# Nanobody design against a betaproteobacterial chaperone ATPase

The target is a protein from Betaproteobacteria described as an ATPase with chaperone activity, and the sequence used here may be a single domain of it. The site is a helical surface that mixes hydrophobic and charged side chains.

Target sequence: MSESQSMPVPGSFLALYEHARHGPRVPMREIIERHEFCEDLAGMMREPARALLHEMGITESDVLERCHRGLLDPGSGLSRAEADWVVRRLAELLA

Starting nanobody, a VHH of 119 residues: QVQLQESGGGLVQAGGSLRLSCAASGIDLRIANLAWYRQTPGKQRERIAIIYVGLGTSYVDSVKGRFTISRDDAKNTMYLQMNSLIPEDTAVYYCNLYRYKHSKEQYFWGRGTQVTVSS

This is the structural model for those sequences.
């Protein structure tokens, strides 16, 4: 259902689907849904990421690497490309 | 529709163990922060254990070392293993899923299960 307004899909996220151009085309609705999921996930990770920065005295780079490893865990529901994107987006949200 | 069903509560003697389960439907546990809360009469609901997406677990001091939160992705179920129970652990325990969607927080709650620890 489209009750909620969708966020504009940024070019960085659209780029994740460049390889799909040589196979069955992914519907834009699916790309929008995946982007919303990834954006929301990055948002959810802000709180624990900030807590790690304060508690452990480690660098932002170290926190983001830890987040990346967690997102690549089997069963996360993310492709590698999506996990990469989420970490980059989280870095933006922490700045 | 997201539905959460808790089980495993009951009466147990101090020093004993219980395992609570929370079976979820309508949502994949991998995409939510997963938590257990408890509430004693006259107090606010307290988050005692959480699994954060991508970052692992956290516990309040009063349960560290005694309680373990976990999940079984194949069964879409989360658990709370409670060991070395003390009377102060007597409470209604709630499972909770938290999802952030479209810049809005979504909380999903179970009905709660009573845990009573006798001396």
């Amino acid at each position: 259902m489209s009750e909620s307004q969708s966020m504009p899909v940024p070019g960085s996220f659209l780029a994740l689907y460049e390889h799909a151009r040589h196979g069955p085309r992914v519907p834009m609705r699916e790309i929008i849904e995946r982007h919303e999921f990834c954006e929301d996930l990055a948002g959810m990770m802000r709180e624990p990421a900030r807590a790690l920065l304060h508690e452990m005295g480690i660098t932002e780079s170290d926190v983001l690497e830890r987040c990346h490893r967690g997102l690549l865990d089997p069963g996360s529901g993310l492709s590698r490309a999506e996990a990469d994107w989420v970490v980059r987006r989280l870095a933006e949200l922490l700045a | 529709q997201v539905q959460l069903q808790e089980s495993g509560g009951g009466l147990v003697q101090a020093g004993g163990s219980l395992r609570l389960s929370c079976a979820a439907s309508g949502i994949d546990l991998r995409i939510a922060n997963l938590a257990w809360y408890r509430q004693t009469p006259g107090k606010q609901r307290e988050r005692i254990a959480i699994i954060y997406v991508g970052l692992g677990t956290s516990y309040v001091d009063s349960v560290k070392g005694r309680f373990t939160i976990s999940r079984d992705d194949a069964k879409n179920t989360m658990y709370l293993q409670m060991n070395s129970l003390i009377p102060e652990d007597t409470a209604v325990y709630y499972c909770n899923l938290y999802r952030y969607k479209h810049s809005k927080e979504q909380y999903f709650w179970g009905r709660g299960t009573q845990v009573t620890v006798s001396s």

None of these binders has been made or assayed, so every structure and binding effect is a prediction. Residues are numbered sequentially along each chain, without an antibody numbering scheme. All mutations are in the binder, and each round starts from the best design so far. The starting design has no reliably modelled position on the target.

## CDR3 and CDR2 along the helices

Round 1 introduces Y100K into CDR3, and the predicted affinity is greatly improved. The binder now settles into a defined pose, with K100 against target D40, G43 and M44. A flexible, positive side chain plausibly suits a spot beside both an aspartate and a methionine, although no salt bridge appears. Y100K is carried forward.

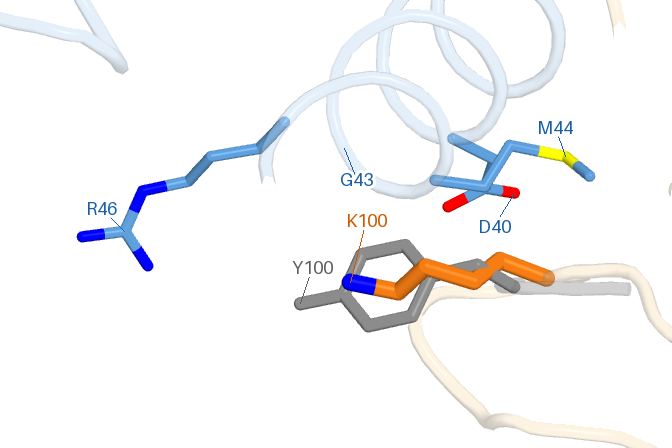
Y100K beside target D40, G43, M44 and R46, with the old side chain in gray, the new one in orange and target residues in blue. Dashes in these pictures mark polar contacts in a single prediction; the discussion ignores those that don't recur across predictions.

For G54W in CDR2, round 2 computes weaker binding. The glycine only grazes target M45, R66, C67, G70 and L71, whereas tryptophan lies against G70, L71, D73, G75 and S76. Meanwhile, binder L55 loses target A49 and binder Y98 loses target M44. The large ring probably shifts the binder off its existing contacts, and G54 stays.

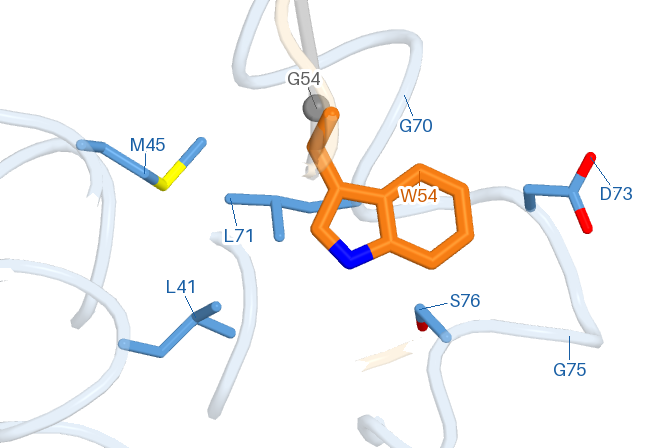
G54W among target L41, M45, G70, L71, D73, G75 and S76.

If S58K is made, as in round 3, binding is likely to be comparable. The serine has no lasting contact with the target, while lysine forms a salt bridge to target E55. Such a pair may earn little more than it costs to strip water from the charges. The mutation is not kept.

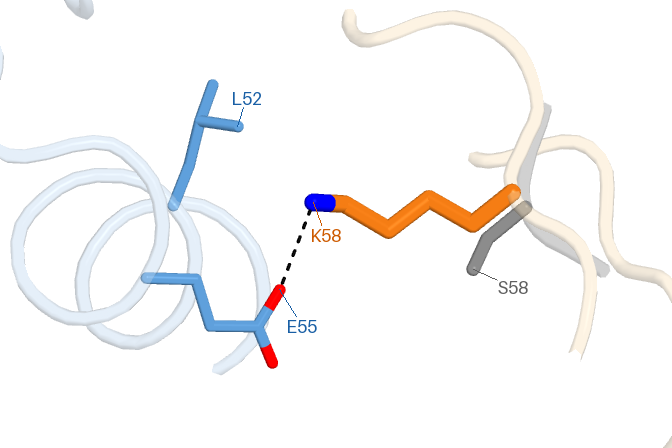
S58K near target L52 and E55.

## CDR1 and the neighbouring loops

Round 4 combines I31Y, V53L and L55N, and the predicted affinity is severely compromised. No dependable pose remains. Beforehand, binder I31 rests on target F37, V53 on target L41, and L55 on target P48, A49 and C67. Putting a polar amide on that last, nonpolar patch is a plausible cause, but the three effects cannot be separated. All are dropped.

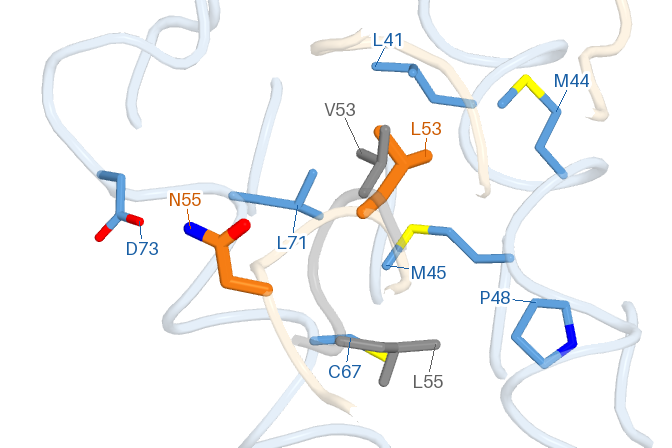
V53L and L55N with target L41, M44, M45, P48, C67 and L71.

The computed result of round 5, A32M with H102T, is much weaker binding. Binder A32 only brushes target M44, while H102 hydrogen-bonds to target E36 and, through its backbone, to D40. The variant cannot be placed reliably. Methionine may crowd the interface, or threonine may be too short to reach E36, and neither is retained.

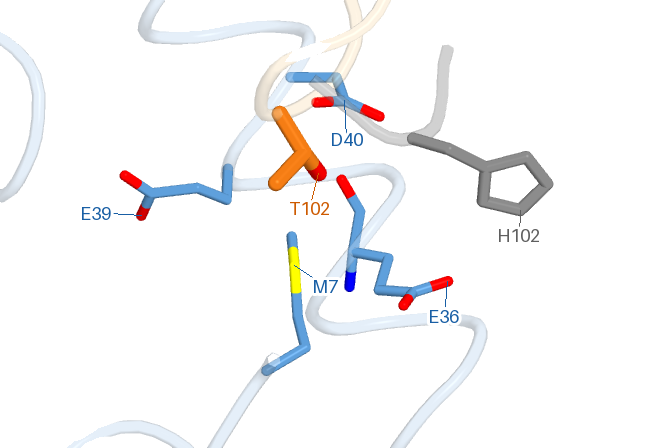
H102T, overlaid on the earlier design's pose, near target E36, E39 and D40.

With N33W and Y52D in round 6, binding is likely to be far poorer, and the pose again becomes uncertain. Binder N33 sits at the fringe of target M44, and Y52 leans on target P48. A bulky ring in the first spot or a charge against the proline could each be responsible. The pair is discarded.

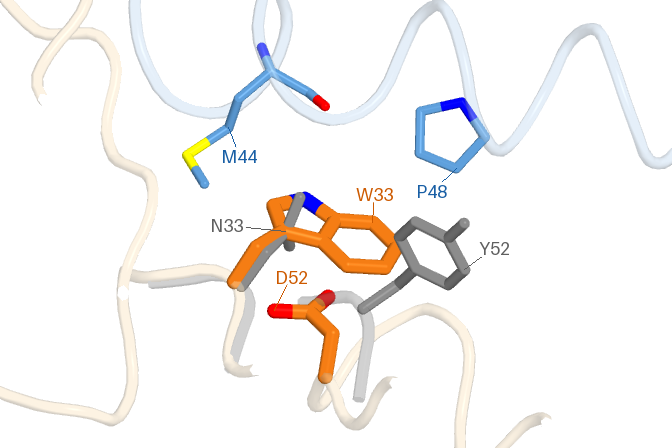
N33W and Y52D, overlaid on the earlier design's pose, with target M44 and P48.

## CDR2 around target P48

Round 7 introduces Y52R and G54N, giving a sharply compromised predicted affinity and no trustworthy pose. Arginine brings a charge to target P48, and asparagine adds a polar group where glycine skims the largely nonpolar surface around target M45 and L71. Either could be a poor match, and both are set aside.

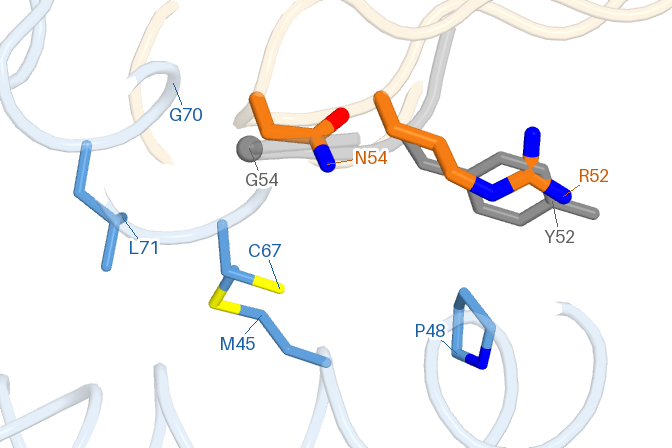
G54N and Y52R, overlaid on the earlier design's pose, with target M45, P48, C67, G70 and L71.

Round 8 makes Y52L, L55Q and K100R, for which the computed binding is much weaker. Binder L52 still meets target P48, and R100 keeps the lysine's contacts while adding a salt bridge to target D40. Q55, however, holds none of the leucine's contacts with target P48, A49 and C67. That loss is suggestive but does not single out a cause. None of the three is kept.

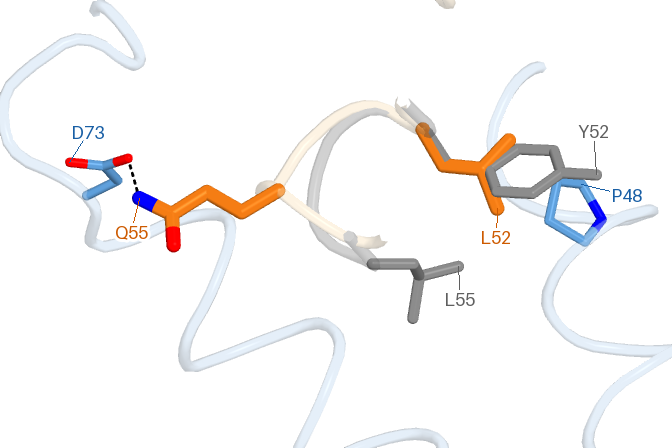
L55Q and Y52L near target P48 and D73, with the old binder overlaid on the new pose.

If Y52L is made alone, in round 9, binding is likely to be far poorer. Leucine still touches target P48, but binder R30 loses its hydrogen bond to the backbone of target G75, binder L55 leaves target A49, and K100 leaves target D40. The branched side chain may change how the whole binder sits. Y52L could therefore account for round 8 by itself, and tyrosine stays.

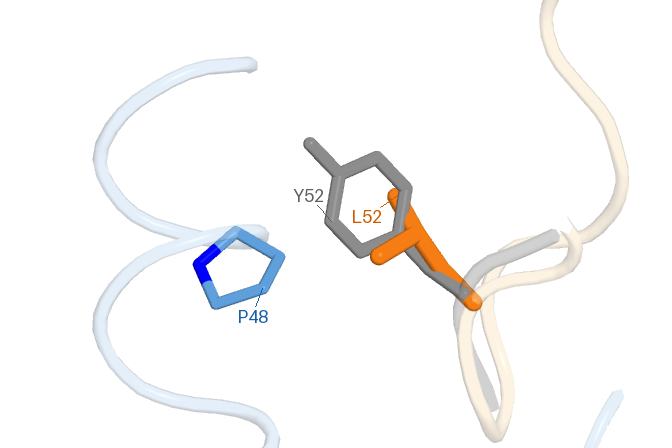
Y52L against target P48.

## CDR3 beside target M44 and E36

Introduced in round 10, Y98L compromises the predicted affinity. The tyrosine lies against target M44, which leucine hardly reaches. A broad aromatic ring probably covers the methionine better, so Y98 is retained.

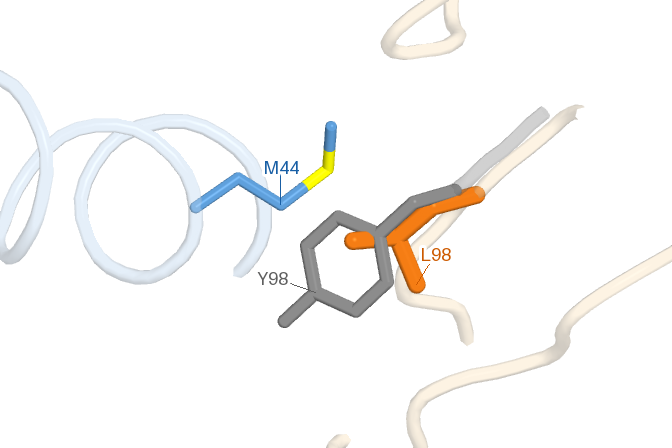
Y98L next to target M44.

Round 11 tries H102R, and the computed binding is essentially unaltered. The hydrogen bond to target E36 becomes a salt bridge, and the backbone hydrogen bond to target D40 persists. One polar contact seems to substitute for the other, and the best design so far keeps its histidine.

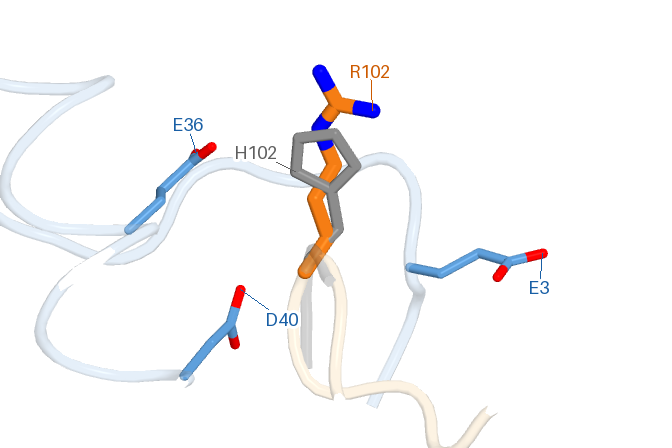
H102R with target E3, E36 and D40.

## The hydrophobic patch around target L41

With V53A in round 12, binding is likely to be poorer. Valine sits firmly on target L41, whereas alanine only skims L41, M44 and M45, and binder L55 loses target A49. The smaller side chain appears to leave this patch underfilled, and it is not adopted.

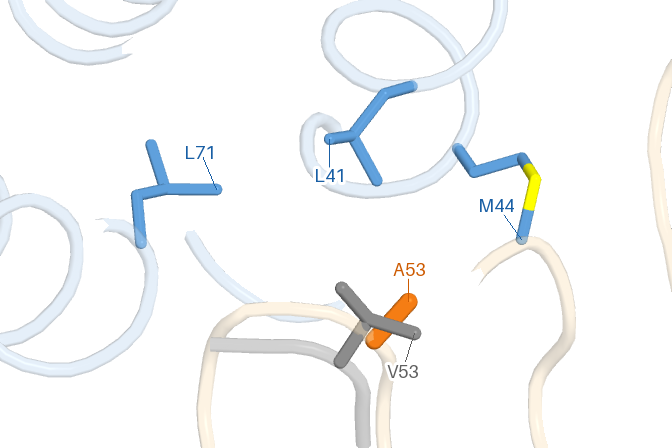
V53A near target L41, M44 and L71.

Round 13 introduces V53F with S58K, and the predicted affinity is improved. Phenylalanine extends the contact with target L41 to M44, M45, L71 and S76, while K58 pairs with target E55. Binder L55 gains target M45 and R66, although R30 loses its hydrogen bond to target G75 and K100 loses target M44. Since S58K alone changes little, the ring filling this hydrophobic patch is the likelier source of the gain. Both mutations are carried forward.

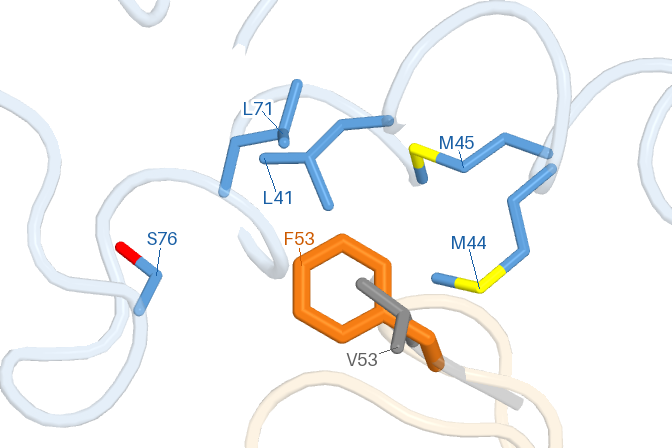
V53F among target L41, M44, M45, L71 and S76.

## Contacts flanking the patch

For K100W, round 14 computes weaker binding. Tryptophan keeps the contacts with target D40 and G43 and adds M44, while binder R30 slips off target G75. Together with round 1, this suggests that a flexible positive side chain suits the neighbourhood of D40 better than an aromatic one. K100 stays.

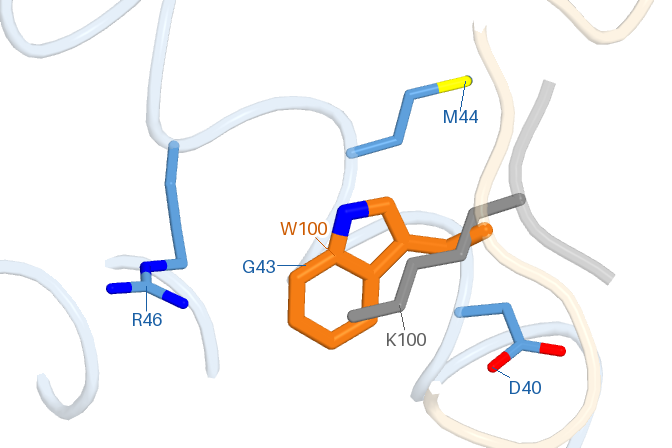
K100W beside target D40, G43, M44 and R46.

If Y52A is made, in round 15, binding is likely to be comparable. Alanine still touches target P48, and binder N33 gains a hydrogen bond to the backbone of target M44, while R30 loses target G75 and L55 loses target M45. The ring is thus dispensable in this design. The contacts do not explain why alanine is tolerated when leucine is not, though F53 is now present and may matter. Y52 is kept.

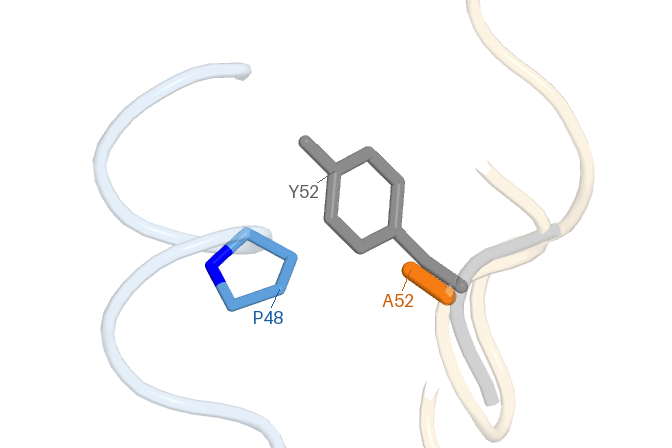
Y52A against target P48.

Round 16 pairs L55M with K100H, and the predicted affinity is compromised. Binder M55 keeps target M45, P48 and C67, adds target L52, and makes a backbone hydrogen bond to R66. H100 touches target D40, G43 and M44. Target E47 gains a salt bridge from binder R47 and a contact from binder Y52, while F53 loses target S76. Giving up the lysine's charge may contribute, but these mostly added contacts do not explain the decline. Both mutations are dropped.

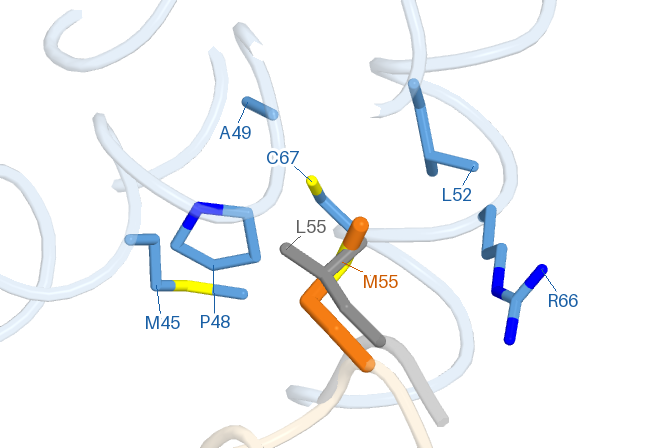
L55M among target M45, P48, A49, L52, R66 and C67.

Round 17 brings together G54A, K101Y and H102R, and the computed binding is tighter. Alanine turns the glycine's glancing contacts with target M45 and G70 into close ones, plausibly because a methyl group fits where tryptophan is too large. Y101, like the lysine before it, only brushes target D40. R102 keeps the backbone hydrogen bond to D40 but lacks the histidine's contacts with target E36, which now hydrogen-bonds to binder S103. H102R alone is neutral in an earlier design, yet no single mutation can be credited here. All three are carried forward.

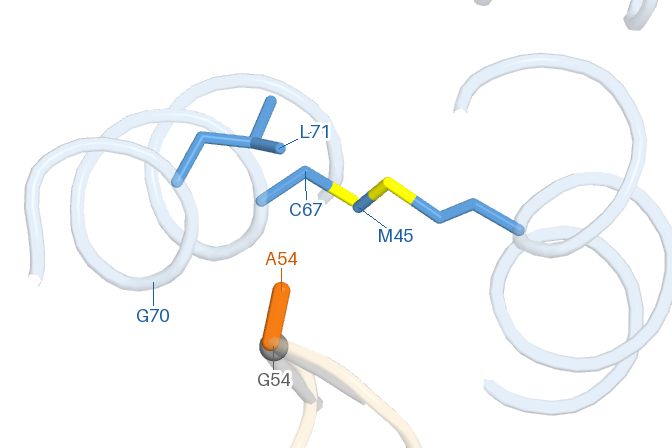
G54A with target M45, C67, G70 and L71.

With N33H in round 18, binding is likely to be comparable. Asparagine lightly touches target M44 and P48, whereas histidine rests on M44 and hydrogen-bonds to its backbone. The added contacts bring no evident gain, and N33 stays.

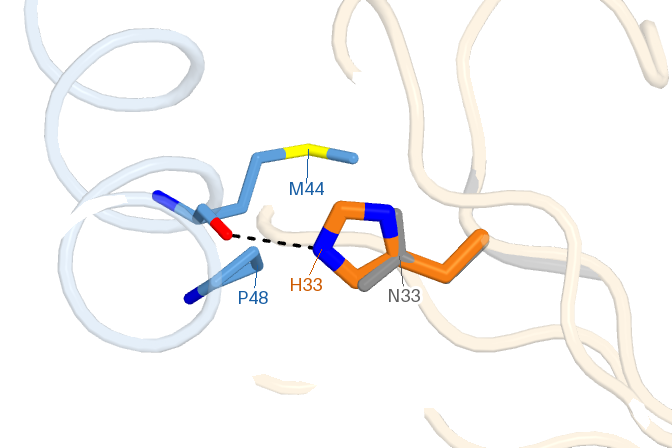
N33H near target M44 and P48.

Round 19 introduces R30S, Y52H and F53H, leaving the predicted affinity severely compromised and the pose unresolved. These replace the side chains that meet target G75, P48 and the L41 patch, respectively. A polar ring in the hydrophobic spot filled by F53 is a reasonable suspect, though it is not tested alone. None is retained.

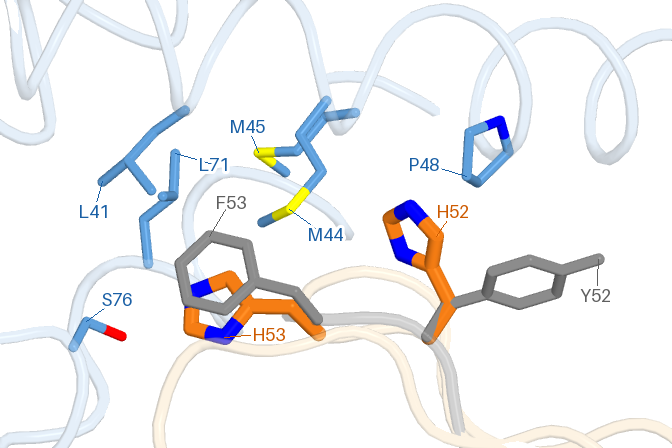
F53H and Y52H, overlaid on the earlier design's pose, with target L41, M44, M45, P48, L71 and S76.

## The assembled interface

The best design overall comes from round 17 and carries V53F, G54A, S58K, Y100K, K101Y and H102R. It is predicted to bind far better than the starting design, with a confidently modelled interface.

Final sequence: QVQLQESGGGLVQAGGSLRLSCAASGIDLRIANLAWYRQTPGKQRERIAIIYFALGTKYVDSVKGRFTISRDDAKNTMYLQMNSLIPEDTAVYYCNLYRKYRSKEQYFWGRGTQVTVSS

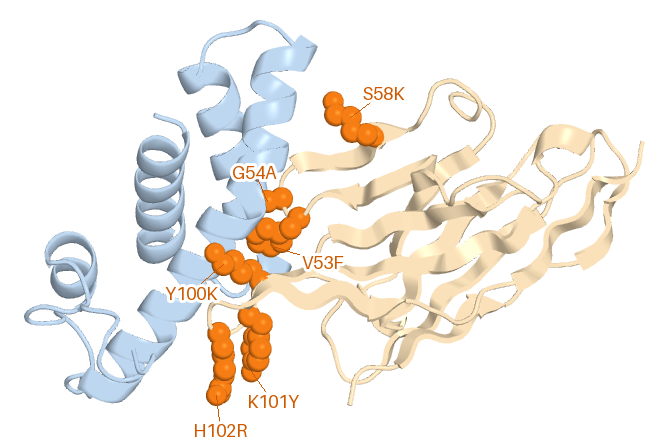
The whole final complex, with the target in pale blue, the binder in pale orange and side chains that differ from the start as orange spheres.

The predictions favor a hydrophobic centre supplied by CDR2. At binder position 53, they point to phenylalanine, which spans target L41, M44, M45 and L71. Position 54 suits a small residue against target M45 and G70. Leucine at 55 covers the surface from target M45 and P48 to C67, although it is never varied alone. Around this centre, binder Y98 gives aromatic cover to target M44, while I31 meets target F37 and R30 meets target G75.

At the acidic edge, the predictions favor lysine at binder position 100, beside target D40, over tyrosine or tryptophan. Binder R102 and S103 hydrogen-bond to D40 through their backbones, and S103 also reaches target E36. Histidine and arginine both serve at 102. The salt bridge from binder K58 to target E55 is compatible with this interface but shows no benefit by itself.

The predictions argue against alanine at binder position 53, tryptophan at 54 and leucine at 52 or 98, although 52 can be as small as alanine in a design carrying F53. Polar or charged replacements across positions 52 to 55 are also best avoided, with the caveat that they appear only in combinations. An added contact is worth judging by its effect on the whole interface, since several leave predicted binding unchanged or come at the expense of contacts elsewhere.